Reading a Nanobody Interface Through Successive Side-Chain Swaps

The target is an anti-sigma regulatory factor (Ser/Thr protein kinase) from Halopolyspora algeriensis, and the binder is a nanobody, a single antibody domain that makes contact through three loops, CDR1 to CDR3.

Target sequence: MEEGASSSRRRSMSLSVCDPVEELSLVRTVSRTWLRGYSDSTVLDALLVLDNLFTDAIRSGRTPRHVWLGFNSEGRLELEIIATQPSRQIASLGPLLISGGLGRLMLEDLTHSWGVESDEHQQRMWAVLEMTSWSLGQ

Starting binder sequence: QVQLVESGGGLVQAGGSLRLSCAASRSGFIIFIMGWYRQAPGKQRELVADILSDGDTGYADSVKGRFTIARDNAKNTAYLQMNSLKPEDTAVYYCNAIVFRRRFKELWGQGTQVTVSS

Residues are numbered sequentially along each chain. Structures and outcomes alike were computed, not measured: each binding effect was predicted from a modelled interface. In every round, swaps were made on the parent, the best design up to that point.

The first round took up two neighbours in CDR2. With Asp56→Lys/Thr57→Val installed, the binder was predicted to be about equivalent to the parent, which stayed as it was. Asp56 had formed a salt bridge with the target's Arg36, along with a backbone hydrogen bond to it. Lys56 gave up that charge pairing and sat near another positive residue, the target's Arg11, but its side chain lay against both arginines and hydrogen-bonded to the backbone of Arg36. Thr57 had only brushed Arg36, whereas Val57 made a backbone hydrogen bond to it. The new hydrogen bonds may have offset the lost salt bridge.

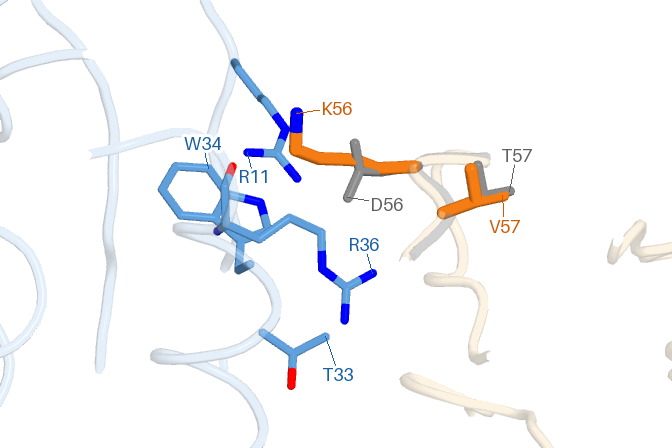
Asp56→Lys and Thr57→Val beside the target's Arg11, Thr33, Trp34 and Arg36, with the old side chains gray, the new ones orange and the target's residues blue. Only one of the repeated predictions is pictured each time, with dashes for its possible hydrogen bonds; some don't hold up in repeat predictions, and the text doesn't count them.

The next round paired a CDR2 position with one in CDR3. After Gly58→Leu/Lys105→Pro, the binder showed a predicted loss in affinity relative to the running best, and the parent was kept. Gly58 had grazed the target's Arg36 and Lys105 had grazed its Leu26, so neither was a major contact. The model gave no reliable placement for the variant, and its new contacts cannot be described. Proline stiffens a backbone, which may have disturbed CDR3, but the two swaps were not separated.

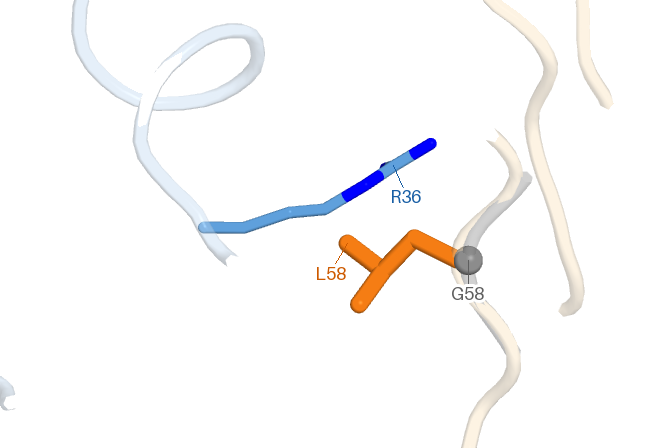
Gly58→Leu near the target's Arg36, with the variant laid onto the earlier design's pose.

Position 56 then returned, together with a large aromatic residue of CDR3. Variant Asp56→Ala/Phe104→Val, scored against the target: a predicted loss in affinity. The parent stood. Asp56 still supplied the salt bridge to the target's Arg36, and alanine has no charge with which to replace it. Phe104 had rested against the target's Leu15, Glu23, Leu26 and Val27, with a backbone hydrogen bond to Glu23. Valine is much smaller and probably covered less of that surface. The variant's pose was uncertain, and the loss cannot be divided between the two.

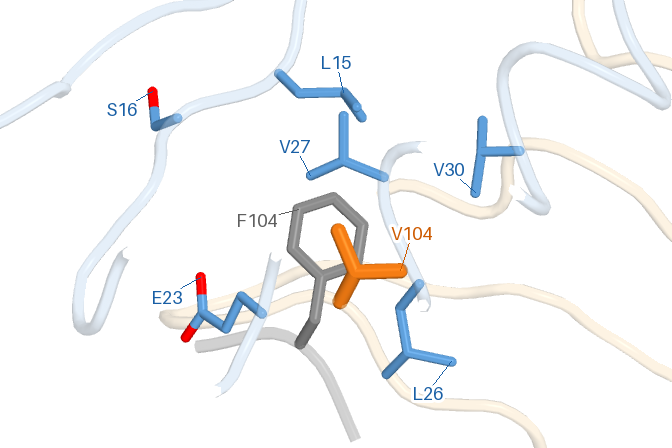
Phe104→Val among the target's Leu15, Ser16, Glu23, Leu26, Val27 and Val30.

Three CDR2 positions changed together in the following round. For the Asp54→Ser/Thr57→Gly/Gly58→Arg variant, predicted affinity for the target fell relative to the running best, leaving the parent in place. Asp54 had formed a salt bridge with the target's Arg11, which serine, being uncharged, could not maintain. Thr57 and Gly58 had touched Arg36 only lightly, and Arg58 brought a positive charge towards that positive residue. Charge loss and charge repulsion are both plausible causes, but the model offered no dependable pose by which to judge them.

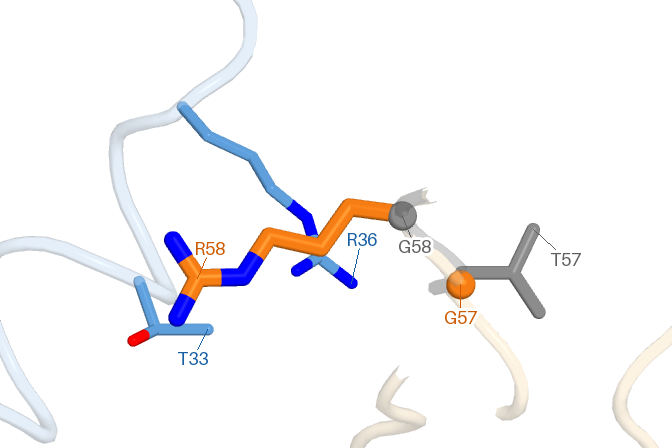
Thr57→Gly and Gly58→Arg near the target's Thr33 and Arg36, with the variant laid onto the earlier design's pose.

The round after that stayed in CDR2. For Asp50→Tyr/Leu52→Pro, the model expected binding to fall, and the parent was retained. Asp50 had made a salt bridge with the target's Arg36, while Leu52 had rested against its Thr33 and Trp34. Tyrosine is neutral, so the charge pairing at position 50 was no longer available, which probably hurt. How much the rigid proline contributed is unknown, since the new interface was not confidently modelled.

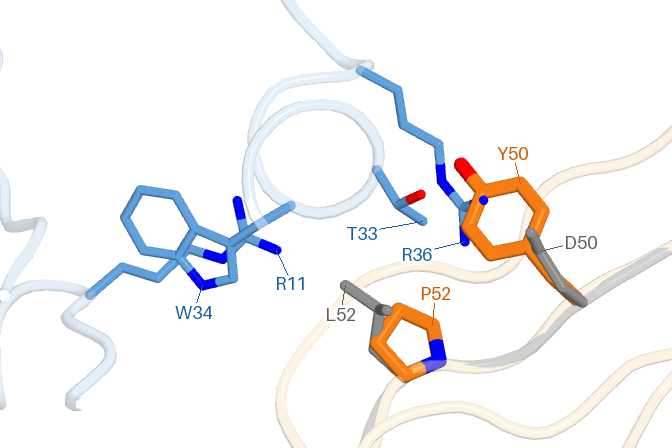
Asp50→Tyr and Leu52→Pro facing the target's Arg11, Thr33, Trp34 and Arg36.

Another triple swap reached across CDR2 and CDR3. What Gly58→Asp/Phe100→Ile/Lys105→Arg produced, where the target was concerned, was weaker predicted binding; the parent did not change. Phe100 had lain against the target's Ser16, while Gly58 and Lys105 had made only glancing contact with Arg36 and Leu26. Isoleucine lacks the broad, flat ring of phenylalanine and may have covered Ser16 less well. That remains a suspicion, because three residues changed at once and the variant's placement was unreliable.

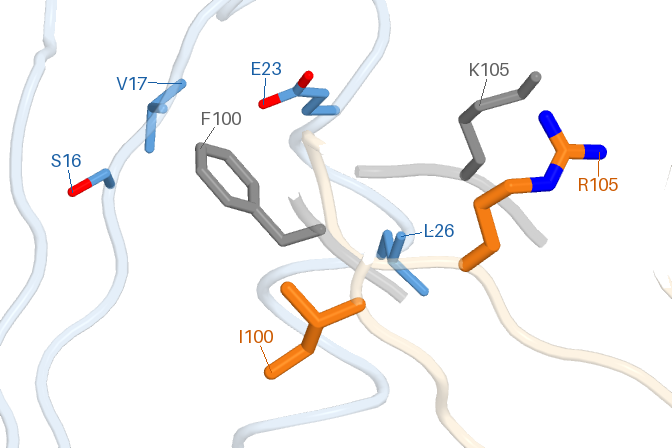
Phe100→Ile and Lys105→Arg near the target's Ser16, Val17, Glu23 and Leu26.

Next came one residue from CDR1 and one from CDR3. With Ile33→Phe/Glu106→Asp installed, the binder was predicted to be inferior to the parent, which was carried forward again. Ile33 had sat against the target's Val30 and Thr33, and Glu106 against its Leu26. Phenylalanine is bulkier than isoleucine and may not have fitted the same space, while aspartate is shorter than glutamate. No trustworthy pose was available to show which change mattered.

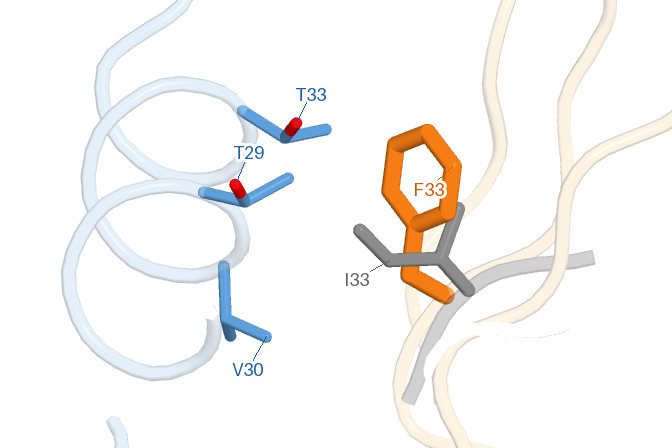
Ile33→Phe beside the target's Thr29, Val30 and Thr33.

The next pair made two small chemical changes. After Phe32→Tyr/Asp56→Asn, the binder showed a large predicted gain in affinity over the running best, and it became the new parent. Tyr32, in CDR1, kept its predecessor's contact with the target's Leu15 and Val30. Asn56 kept the backbone hydrogen bond to Arg36 and replaced the salt bridge with a side-chain hydrogen bond. Elsewhere, the binder's Phe100 now also reached the target's Val17 and Cys18. Tyrosine adds a polar group without giving up the aromatic ring, which may suit a site that mixes greasy and polar residues. The contacts do not fully explain so large a gain, nor do they apportion it.

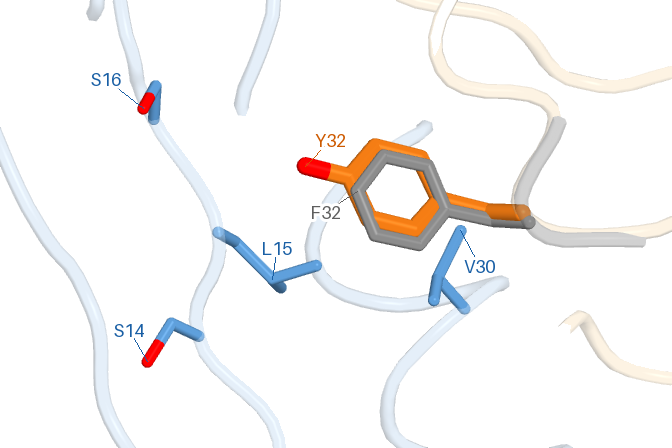
Phe32→Tyr against the target's Ser14, Leu15, Ser16 and Val30.

On this new parent, three positions were altered. Variant Leu52→Asn/Phe104→Leu/Lys105→Gln, scored against the target: a predicted gain in affinity. It became the parent in turn. Asn52 only skimmed the target's Arg11, Thr33 and Trp34, where Leu52 had made firmer contact with the last two. Leu104 still covered Glu23, Leu26 and Val27 but lost Leu15 and the backbone hydrogen bond to Glu23. Gln105 grazed Leu26 much as lysine had. The binder's Asp54 gained a hydrogen bond to Trp34, while Phe100 lost Cys18. The contact changes point both ways; leucine, still greasy and longer than valine, was perhaps large enough for position 104.

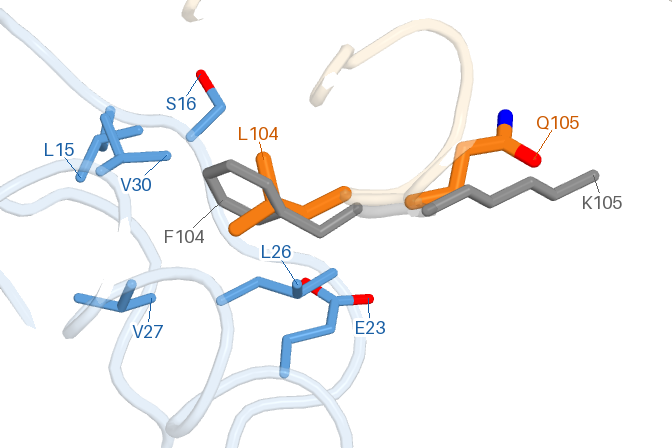
Phe104→Leu and Lys105→Gln near the target's Leu15, Ser16, Glu23, Leu26, Val27 and Val30.

The following round changed charge at two sites. For the Gly28→Asp/Glu106→Lys variant, predicted affinity for the target rose relative to the running best, and the variant took over as parent. Neither Gly28 nor Asp28 had a lasting contact with the target. Lys106 still lay against the target's Leu26, as Glu106 had, and its positive charge may suit a region that also contains the acidic Glu23. The binder's Asn56 now rested against Arg36, and Leu104 regained its backbone hydrogen bond to Glu23. The two swaps were not tested apart.

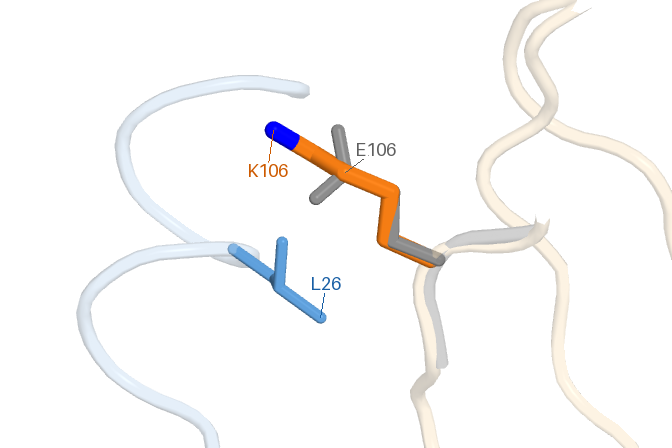
Glu106→Lys beside the target's Leu26.

Three established contacts were then altered at once. For Tyr32→Gln/Asp54→Ser/Leu104→Lys, the model expected binding to fall by a large margin, so the parent remained. In that parent, Tyr32 touched the target's Leu15 and Val30, and its side chain hydrogen-bonded to the backbone of Ser16. The variant was modelled in a different pose altogether: Gln32 lay against the target's Met106, Ser54 skimmed Arg59, and Lys104 formed a salt bridge with Asp45 while resting on Leu110. Placing a charge where Leu104 had met a largely greasy surface may have helped to dislodge the binder, though the other swaps could have done so too.

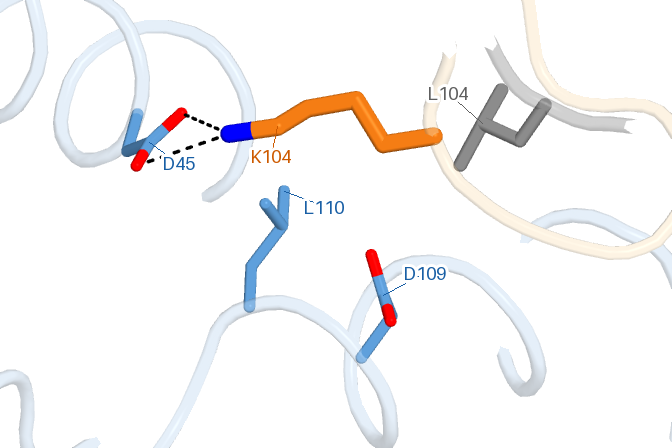
Leu104→Lys near the target's Asp45, Asp109 and Leu110, with the old binder laid onto the new pose.

Position 32 was changed again, this time with a CDR3 neighbour of the same surface. What Tyr32→Ile/Ile98→Met produced, where the target was concerned, was far weaker predicted binding, and the parent held its place. Ile98 had sat against the target's Thr29 and Val30. Isoleucine at position 32 is greasy but has neither the ring nor the hydroxyl of tyrosine, so it could not keep the side-chain hydrogen bond to Ser16. That may account for part of the loss; the contribution of Met98 is unknown, and no reliable pose was obtained.

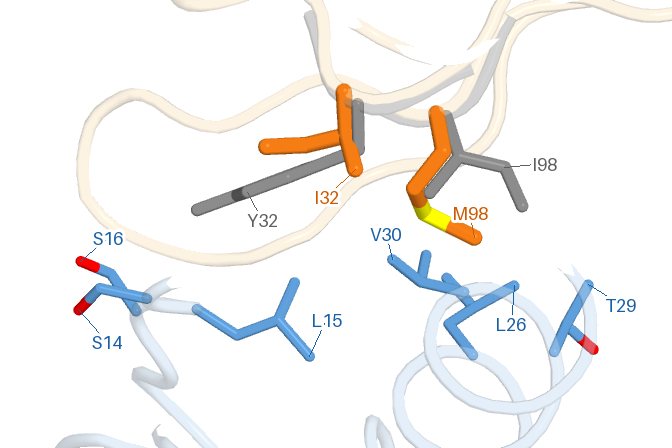
Tyr32→Ile and Ile98→Met near the target's Ser14, Leu15, Ser16, Leu26, Thr29 and Val30, with the variant laid onto the earlier design's pose.

A quieter pair of positions followed. With Thr57→Pro/Val99→Leu installed, the binder was predicted to be about equivalent to the parent, which was not replaced. Thr57 had by then a backbone hydrogen bond to the target's Arg36; Pro57 merely grazed that residue. The side-chain hydrogen bond from the binder's Asn56 to Arg36 also disappeared, while Ile33 gained contact with the target's Thr29. Residue 99 had no lasting contact before or after. The added greasy contact may have balanced the lost hydrogen bonds.

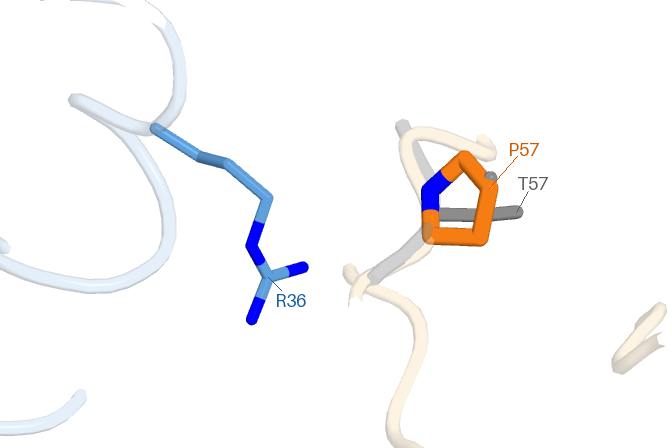
Thr57→Pro beside the target's Arg36.

Val99→Leu then reappeared with a different partner in CDR1. After Phe29→Ile/Val99→Leu, the binder showed a large predicted loss in affinity relative to the running best, and the parent was kept. Neither position had a lasting contact with the target, before or after. The Asn56 hydrogen bond to Arg36 was lost, but the same loss had accompanied level binding in the round before, so the contacts do not explain this result. As Val99→Leu had also been present there, suspicion falls on Phe29→Ile, perhaps because the aromatic ring helps to hold CDR1 in shape.

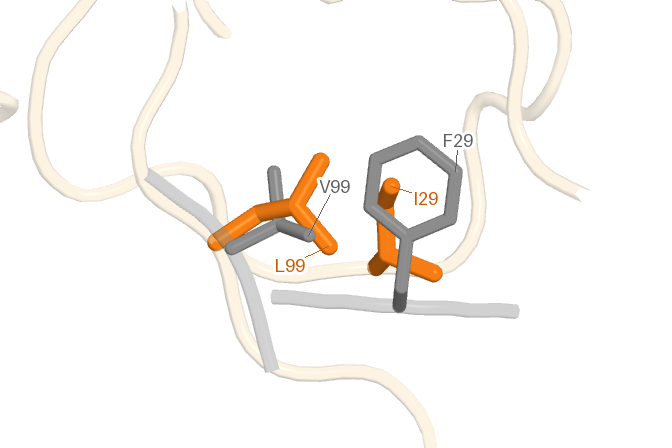
Phe29→Ile and Val99→Leu, with no target residue close enough to be drawn.

The last round returned to the charged and polar contacts. Variant Asn56→Glu/Arg103→Lys/Gln105→Ser, scored against the target: a large predicted loss in affinity. The parent was left unchanged. Glu56 formed a salt bridge with the target's Arg11 but gave up every contact Asn56 had made with Arg36. Lys103 only skimmed Cys18 and Glu23, where Arg103 had held a salt bridge with Glu23. Ser105 still grazed Leu26, and Ile33 gained Thr29. The new salt bridge evidently did not compensate in the prediction, perhaps because two polar anchors were lost together.

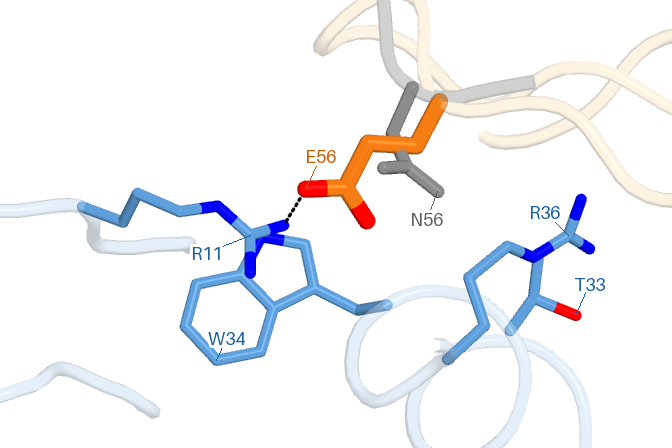
Asn56→Glu near the target's Arg11, Thr33, Trp34 and Arg36.

The best design was therefore the parent that entered this last round, carrying Asp28, Tyr32, Asn52, Asn56, Leu104, Gln105 and Lys106. It was predicted to bind far more strongly than the starting binder.

Final binder sequence: QVQLVESGGGLVQAGGSLRLSCAASRSDFIIYIMGWYRQAPGKQRELVADINSDGNTGYADSVKGRFTIARDNAKNTAYLQMNSLKPEDTAVYYCNAIVFRRRLQKLWGQGTQVTVSS

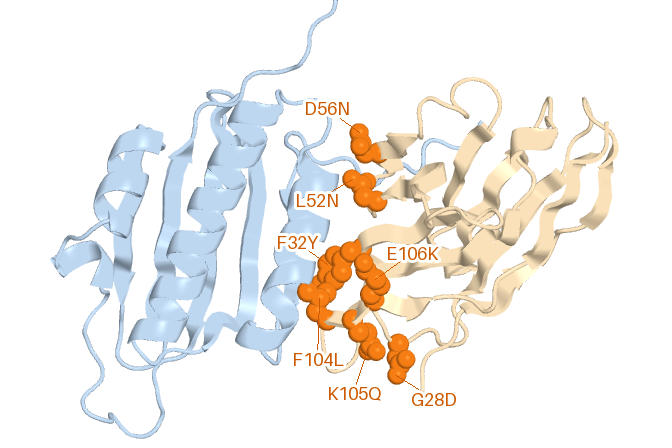
The whole final complex, with the target pale blue, the binder pale orange and the side chains that differ from the start shown as orange spheres.

Taken together, the predictions favor a binder that meets this target with a greasy centre and a charged or polar rim. At position 32 they favor tyrosine, which touches the target's Leu15 and Val30 and bonds to Ser16; glutamine and isoleucine both appeared in much weaker variants. Isoleucine at 33 and 98, phenylalanine at 100 and leucine at 104 complete the greasy surface. Valine and lysine at 104 both accompanied losses, so a mid-sized or large greasy side chain seems safest there.

Around the rim, acids at 50 and 54 pair with the target's Arg36 and Arg11, and every variant that removed either one was predicted to be weaker. Asparagine at 56 suits Arg36, while arginine at 103 pairs with Glu23. Position 57 tolerated valine and proline in level pairings, and lysine at 106 fits beside Leu26. What the predictions advise against is neutralizing the acids, putting a charge at 104, replacing glycine 58, or disturbing phenylalanine 29 even though it does not touch the target. Most of these swaps were tested in company, so each lesson is a well-supported suspicion, not an isolated effect.